Interviewer: How does a small helical binder grip a surface where nonpolar patches lie among charged and polar groups? Our target is tropomodulin from Nitzschia inconspicua, possibly a single domain of it.

Target sequence: MCQLLQQLESNDITSLTLEASPKEALEKKKSDELIDALSKNTSVTTLTLQKDFLACLRGDVRSQLMQTIAKLPSLQSVTLGNSLLLAPDLTNLVVSAKSLCTVTLDEICLQGEPALVQDLQVALASHGKLKSFTMNNCMASNQEVDMKALENVKLGSTCAGGDAAIDPAADVDTAHAA

Starting minibinder: MEVTFDQFDKLEARAFKKKDKLEDPEDILKLTKVIMRSVRENRRTRKEYKEYGGYDEDYYKLYYELKDAVDAV

A model of the two together, with the target as the first chain:
């Protein structure tokens, strides 16, 4: 832990993998230290939270960590595994992490009402640089949520090349709409 | 022992609320894993009910697995 915090603060690490066992699970004080170090980091491009790392966290700490990750300026690839996850936190990640290219969800149970999951779908489609959104064996905690719509979202590769992709057809009514 | 979908919904709500109050990482992990498994199987069971009018006779076992996990922490 101490060596990791120093590496984060020194921007010496570009690829970070975090995992935990119950014996290694973060106490709140240690998670606050990690969150603080991450909040100062500008070097991490690839982040993998695997095994039980997220599942060991209290919900409020997990959300705080997700919010901190969303502000990482160099983040391009994120893999999140084996946890409950709030849809708004994932939406915030997609909206805020402008360099993000790849998101992988492994064994995630997505929490949120249909409207909140719809917000995520919109954020994914609007990102502009996101090239890959993969869900492996994921589910929704809310029965009314359609995970297939989320799995089938069309990504911003059309938006990334596509200041033109919307202009001619989508704007037919724009002469009227203000 | 019969368990209704409404009873299971109430237990799930208790489980989510209980998980947010735990401080021991081992307890948080144990309950989280059981919650995720229970949610997955409960969604499958309800889909079977909607599609075929019936579901796995072992639904009560899923309920009591979650209940025991909630009560143990």
């Amino acid at each position: 832990m101490c060596q990791l915090l120093q590496q984060l603060e020194s921007n010496d690490i570009t690829s970070l993998t975090l995992e935990a066992s119950p014996k290694e699970a973060l106490e709140k004080k240690k998670s606050d230290e990690l969150i603080d170090a991450l909040s100062k980091n500008t070097s991490v491009t690839t982040l993998t939270l695997q095994k039980d790392f997220l599942a060991c966290l209290r919900g409020d700490v997990r959300s705080q960590l997700m919010q901190t990750i969303a502000k990482l300026p160099s983040l391009q690839s994120v893999t999140l595994g084996n946890s409950l996850l709030l849809a708004p936190d994932l939406t915030n990640l997609v909206v805020s992490a402008k360099s993000l290219c790849t998101v992988t969800l492994d064994e995630i149970c997505l929490q949120g009402e249909p409207a909140l999951v719809q917000d995520l779908q919109v954020a994914l489609a609007s990102h502009g640089k996101l090239k890959s959104f993969t869900m492996n064996n994921c589910m929704a905690s809310n029965q009314e949520v359609d995970m297939k719509a989320l799995e089938n979202v069309k990504l911003g590769s059309t938006c990334a090349g596509g200041d033109a992709a919307i202009d001619p057809a989508a704007d037919v009514d724009t002469a009227h709409a203000a | 022992m019969e368990v209704t979908f409404d009873q299971f919904d109430k237990l799930e709500a208790r489980a989510f609320k209980k998980k947010d109050k735990l401080e021991d990482p081992e307890d948080i992990l144990k309950l989280t894993k059981v919650i995720m498994r229970s949610v997955r199987e409960n969604r499958r069971t309800r889909k079977e009910y909607k599609e075929y009018g019936g579901y796995d006779e072992d639904y009560y076992k899923l309920y009591y697995e979650l209940k025991d996990a909630v009560d143990a922490v």

Designer: It has to cover those patches while giving any polar group it buries a partner in place of water. All structures and binding effects here are computed predictions, not measurements. Each binder mutant is compared with its parent, the best design so far.

Interviewer: What does D9T/L22I/P25M/E26H do?

Designer: Binder Pro25 and Glu26, early in helix 2, rest on target Ala25 and Pro22, while Asp9 and Leu22 graze target Gln143 and Arg58. Predicted affinity falls sharply. No reliable bound structure emerges, so contacts cannot explain why.

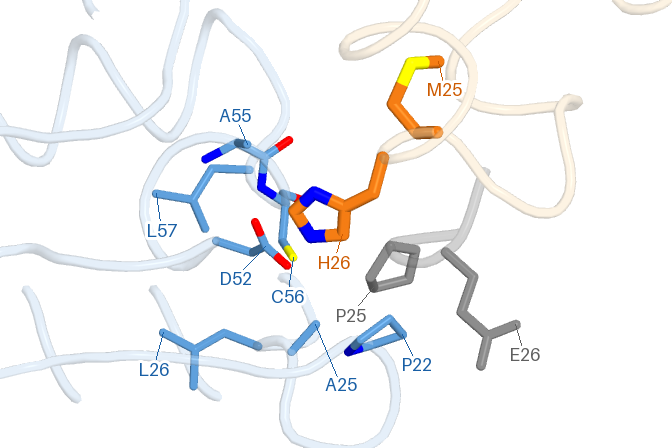
P25M/E26H overlaid on the parent's pose near target Pro22 and Ala25, with old side chains gray, new ones orange and target residues blue. These views use one predicted model apiece and draw its polar contacts as dashes; the discussion ignores those that don't recur across predictions.

Interviewer: And K19E/L29K/R40I/R46E?

Designer: Binder Lys19 touches target Leu84, and Arg46 meets target Gln143. Leu29 nestles among target Pro22, Asp52, Ala55 and Cys56, while Arg40 forms a salt bridge with target Glu107 and hydrogen bonds to target Asn137. The predicted loss is large. The binder cannot be placed confidently, leaving the cause open.

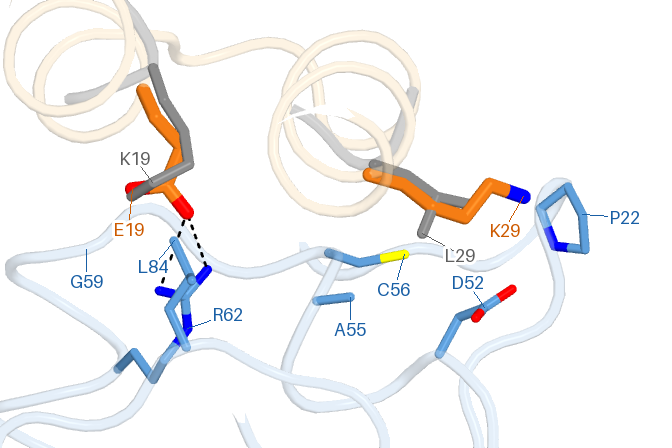
L29K and K19E with target Asp52, Cys56, Arg62 and Leu84.

Interviewer: What about D9S/D20S/E23D/L29K?

Designer: Besides Leu29, this replaces acidic residues that skim target Gln143, Arg58 and Gly59. It is computed to be strongly unfavorable. Binder Asp23 gains a salt bridge to target Arg58, but Lys29 misses target Ala55. A charge may suit that largely nonpolar patch poorly.

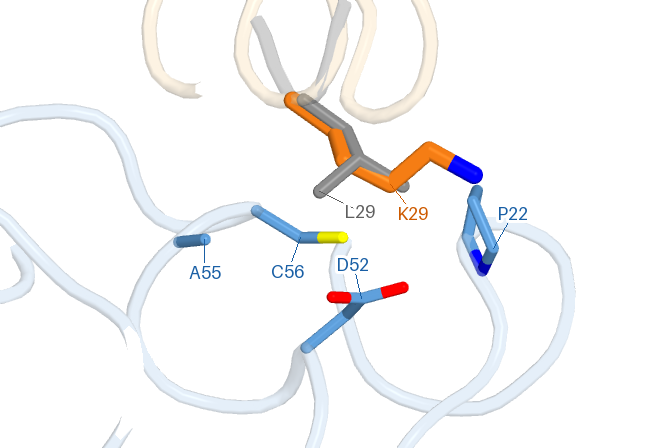
L29K among target Pro22, Asp52, Ala55 and Cys56.

Interviewer: How does K19M/E26W/R46L fare?

Designer: Binder Lys19, in helix 1, lies near the like charge of target Arg62; Glu26 and Arg46 touch target Pro22 and Gln143. The mutant is predicted to bind worse. Trp26 and Leu46 keep those contacts, but Met19 only brushes the target, and binder Arg40 loses a hydrogen bond to target Asn137, which may contribute.

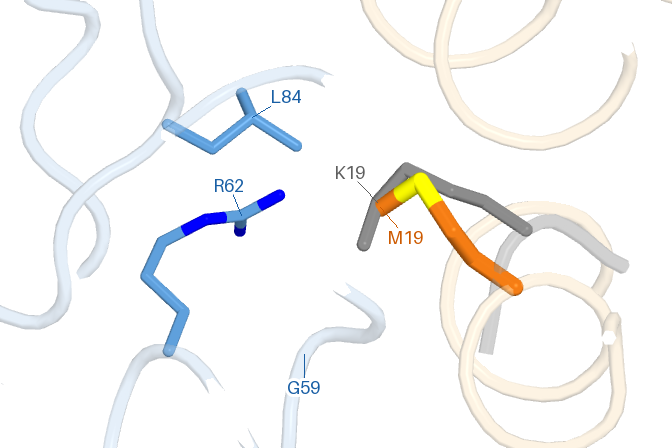
K19M beside target Gly59, Arg62 and Leu84.

Interviewer: And M1S/K19L/R46H?

Designer: Lys19 and Arg46 change again, along with Met1, which has no stable target contact. This is a predicted gain, and the mutant becomes the parent. Leu19 grazes target Leu84, though binder Ile35 loses contact there, and His46 stays against target Gln143. Less repulsion from target Arg62 may help, but the K19M mutant also removes that charge, so this alone guarantees nothing.

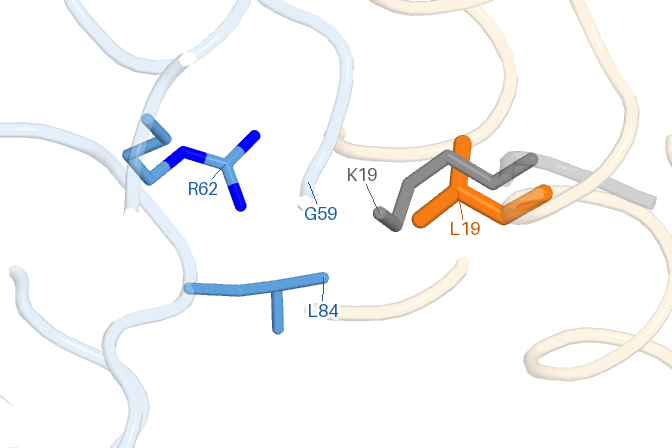
K19L beside target Gly59, Arg62 and Leu84.

Interviewer: What happens with L19N/P25L/R43L?

Designer: Binder Leu19 and Pro25 lie by target Leu84 and Ala25. Arg43 hydrogen bonds to target Gln143 and the backbone of target Ala140, Asn142 and Val145. The mutations are predicted to impair binding severely, with no dependable pose. Leucine's side chain cannot make those bonds, a plausible but unisolated cause.

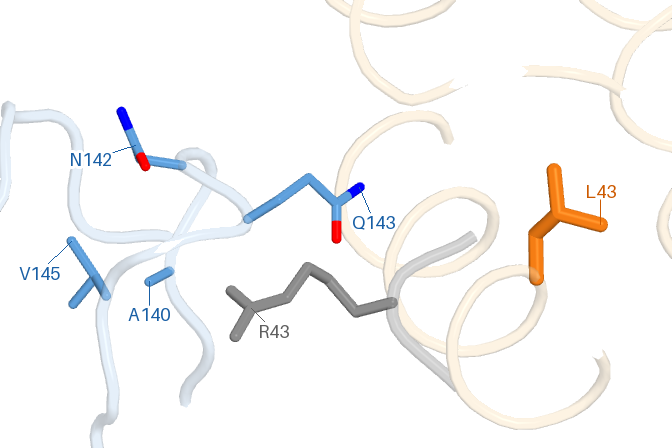
R43L overlaid on the parent's pose, with target Ala140, Asn142, Gln143 and Val145.

Interviewer: What of E12Q/E26W/M36Y/R43S?

Designer: Binder Met36, midway along helix 2, spans target Asn82, Ser83, Leu84, Cys109 and Met139. Glu12 and Glu26 make glancing contacts, and Arg43 holds the target loop. Predicted affinity drops steeply. Tyr36 hydrogen bonds to target Glu107 and Asn137 but leaves target residues 82 to 84, while Ser43 bonds only to target Gln143. The new bonds probably cannot replace methionine's flexible fit and arginine's reach.

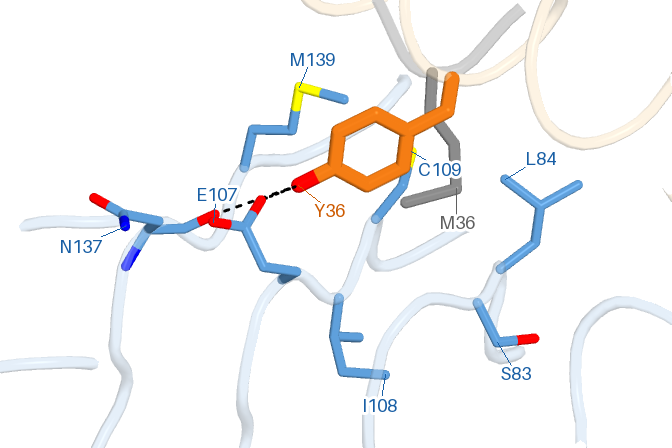
M36Y with target Leu84, Glu107, Cys109, Asn137 and Met139.

Interviewer: And E12D/L29W/R40N?

Designer: Binder Glu12 skims target Gln143, Leu29 fills its patch, and Arg40 pairs with target Glu107. The result is a predicted loss. Trp29 hydrogen bonds to target Asp52 but misses target Ala55. Asn40 retains only target Met139, as expected if a short, neutral side chain cannot take over arginine's polar contacts.

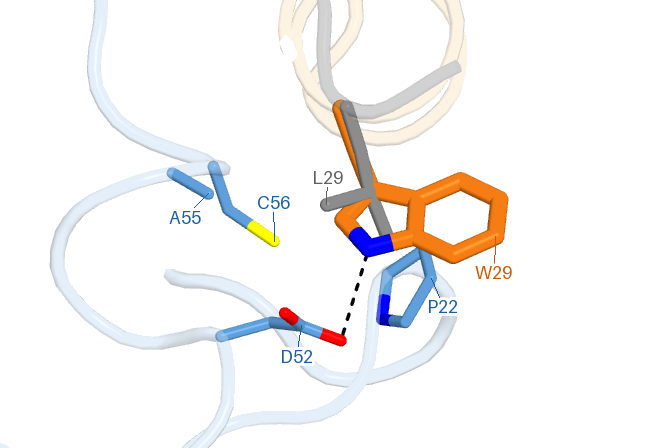
L29W among target Pro22, Asp52, Ala55 and Cys56.

Interviewer: How about E23D/L29R/V39Y/R40K?

Designer: Leu29 and Arg40 change alongside Glu23, which in this parent pairs with target Arg58, and Val39, which touches target Ser141. This mutant is predicted to bind far worse. Asp23 keeps its salt bridge, Arg29 adds one to target Asp52, and Tyr39 broadens its packing. But Lys40 loses target Glu107 and Asn137, suggesting that positive charge alone is insufficient there.

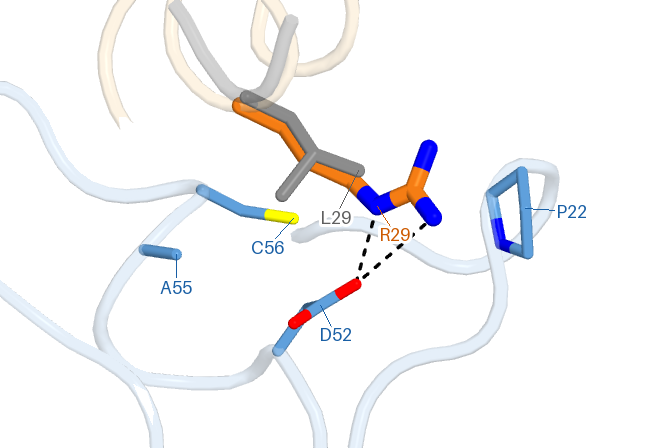
L29R among target Pro22, Asp52, Ala55 and Cys56.

Interviewer: What does F16I/E23K/L29Y/M36S give?

Designer: Binder Phe16 lies against target Leu84, Gln111 and Ser141; Glu23, Leu29 and Met36 supply the salt bridge and packing already described. The combination is computed to be highly unfavorable. With no trustworthy pose, lost packing and charge repulsion remain guesses.

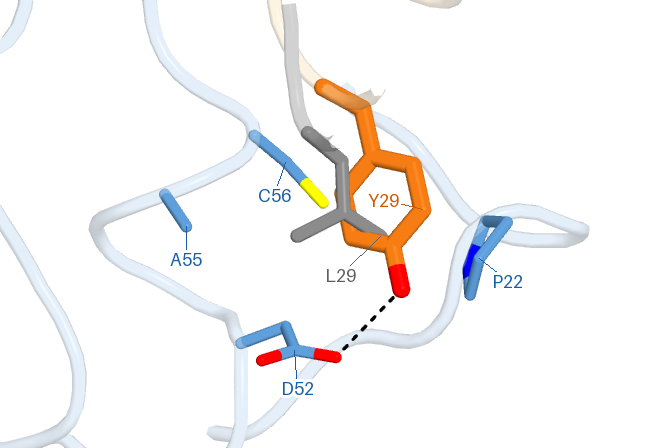
L29Y with target Pro22, Asp52, Ala55 and Cys56.

Interviewer: And F16Q/L19Q/E26Y/R40G?

Designer: Binder Phe16 and Leu19 adjoin target Leu84, Glu26 brushes target Pro22, and Arg40 engages target Glu107 and Asn137. A large predicted loss follows. The binder shifts: Tyr26 rests on target Pro22, but Gln16 has no lasting contact and Gly40 lacks arginine's bonds. Glycine may also weaken the helix.

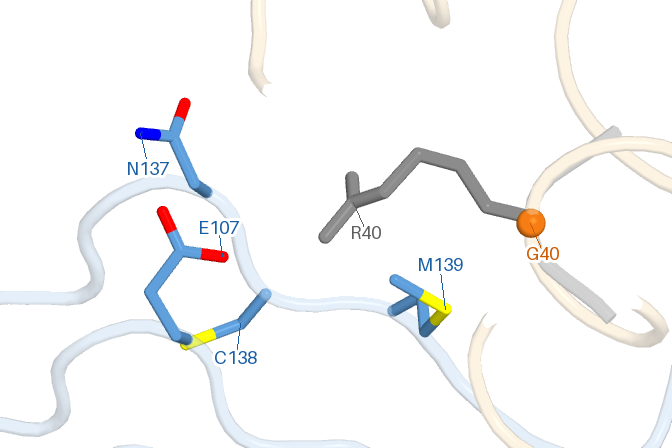
R40G near target Glu107, Asn137 and Met139.

Interviewer: What about F16W/L29Q/H46W?

Designer: The old residues meet the target around Leu84, Ala55 and Gln143, respectively. Predicted affinity falls. Trp16 keeps phenylalanine's partners, Trp46 loses steady contact, and Gln29 hydrogen bonds to target Asp52 while losing target Ala55. Again, a polar bond may be poor compensation for leucine's fit.

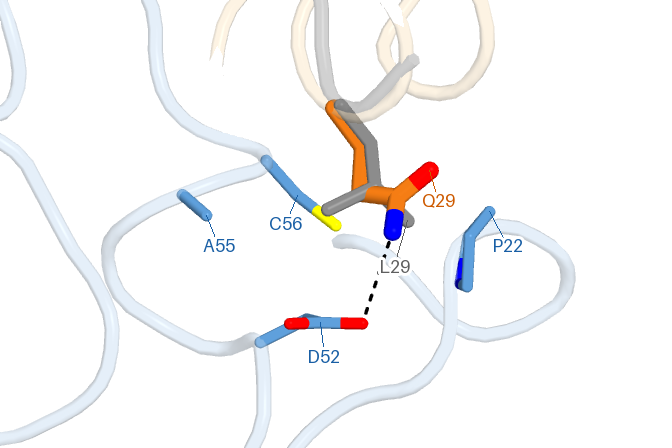
L29Q among target Pro22, Asp52, Ala55 and Cys56.

Interviewer: And D9M/E23K/I28T?

Designer: Binder Ile28 sits against target Cys56, Leu57 and Arg58, Glu23 pairs with that arginine, and Asp9 grazes target Gln143. These mutations are predicted to impair binding greatly. Thr28 reaches only target Cys56, Lys23 loses the salt bridge, and Met9 finds no partner. Reduced packing and reversed charge could both contribute.

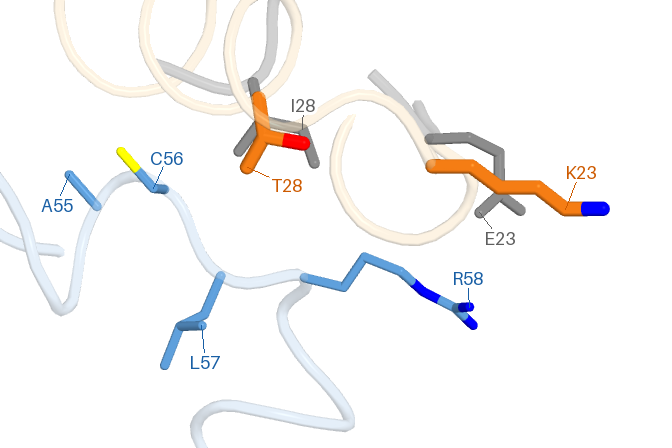
I28T and E23K near target Cys56, Leu57 and Arg58.

Interviewer: How does F16L/P25V/L29E compare?

Designer: Binder Phe16 covers target Leu84, Gln111 and Ser141, Pro25 meets target Ala25, and Leu29 borders target Asp52. The mutant is predicted to bind worse. Leu16 keeps only target Leu84, Val25 makes faint contacts, and binder Ile28 loses target Cys56 and Leu57. Glu29 sits close to target Asp52, probably adding repulsion.

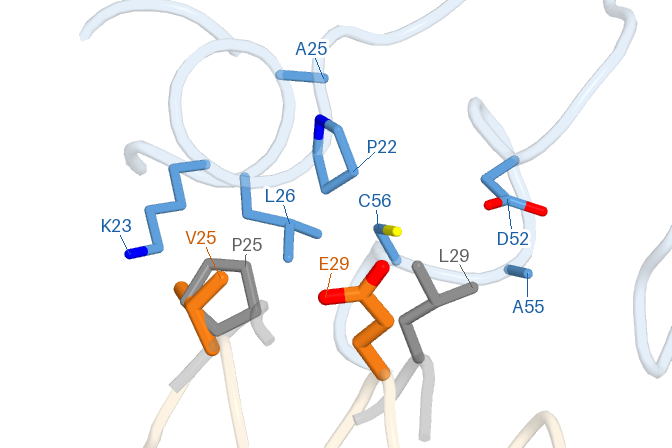
L29E and P25V near target Pro22, Ala25, Asp52 and Cys56.

Interviewer: And E12L/K17R/E41V/L62I?

Designer: Binder Glu12 skims target Gln143; the others have no stable target contact. This is computed to be favorable, and the mutations are kept. None of the new side chains steadily touches the target. However, binder Val39 gains target Cys109 and Met139, and Arg43 settles against target Ala140 while losing its hydrogen bond to target Gln143. The benefit may be indirect, and no single mutation can be credited.

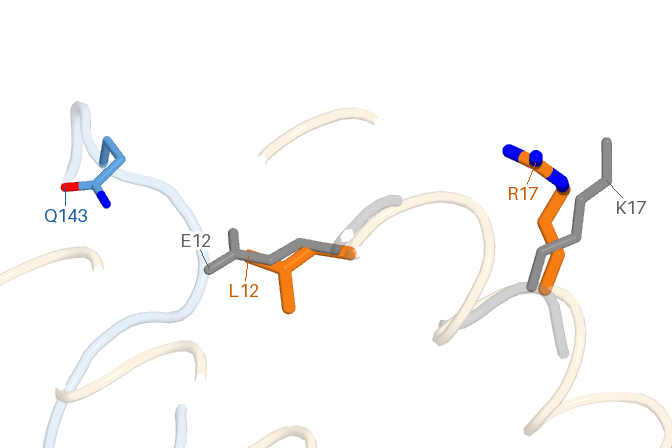
E12L and K17R with target Gln143.

Interviewer: Which design is best overall?

Designer: That one, carrying M1S/K19L/R46H and E12L/K17R/E41V/L62I. It is predicted to bind far better than the start, with a confidently modelled interface.

Final sequence: SEVTFDQFDKLLARAFRKLDKLEDPEDILKLTKVIMRSVRVNRRTHKEYKEYGGYDEDYYKIYYELKDAVDAV

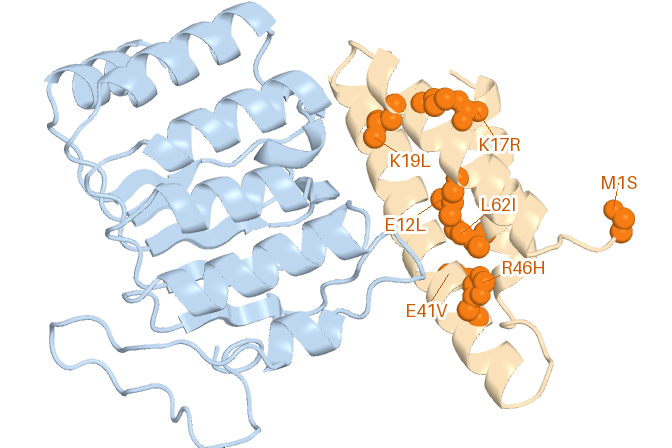
The final complex, with the target pale blue, the binder pale orange and side chains that differ from the start as orange spheres.

Interviewer: So what does this target want from a binder?

Designer: The mutations come in groups, so individual preferences are inferences. The predictions favor nonpolar packing along helix 2: Ile28 and Leu29 around target Cys56, flexible Met36 between target Leu84 and Met139, and Val39 by target Cys109. Helix 1 adds aromatic Phe16 over target Leu84 and Gln111.

Around these, they favor complementary charges: binder Glu23 with target Arg58, Lys33 with target Asp52, and Arg40 with target Glu107. Arginine at binder positions 40 and 43 also reaches the target's loop backbone. They disfavor mutants with charged, polar or bulky aromatic residues at 29, lysine at 23, or shorter replacements for either arginine, even when a new hydrogen bond or salt bridge appears.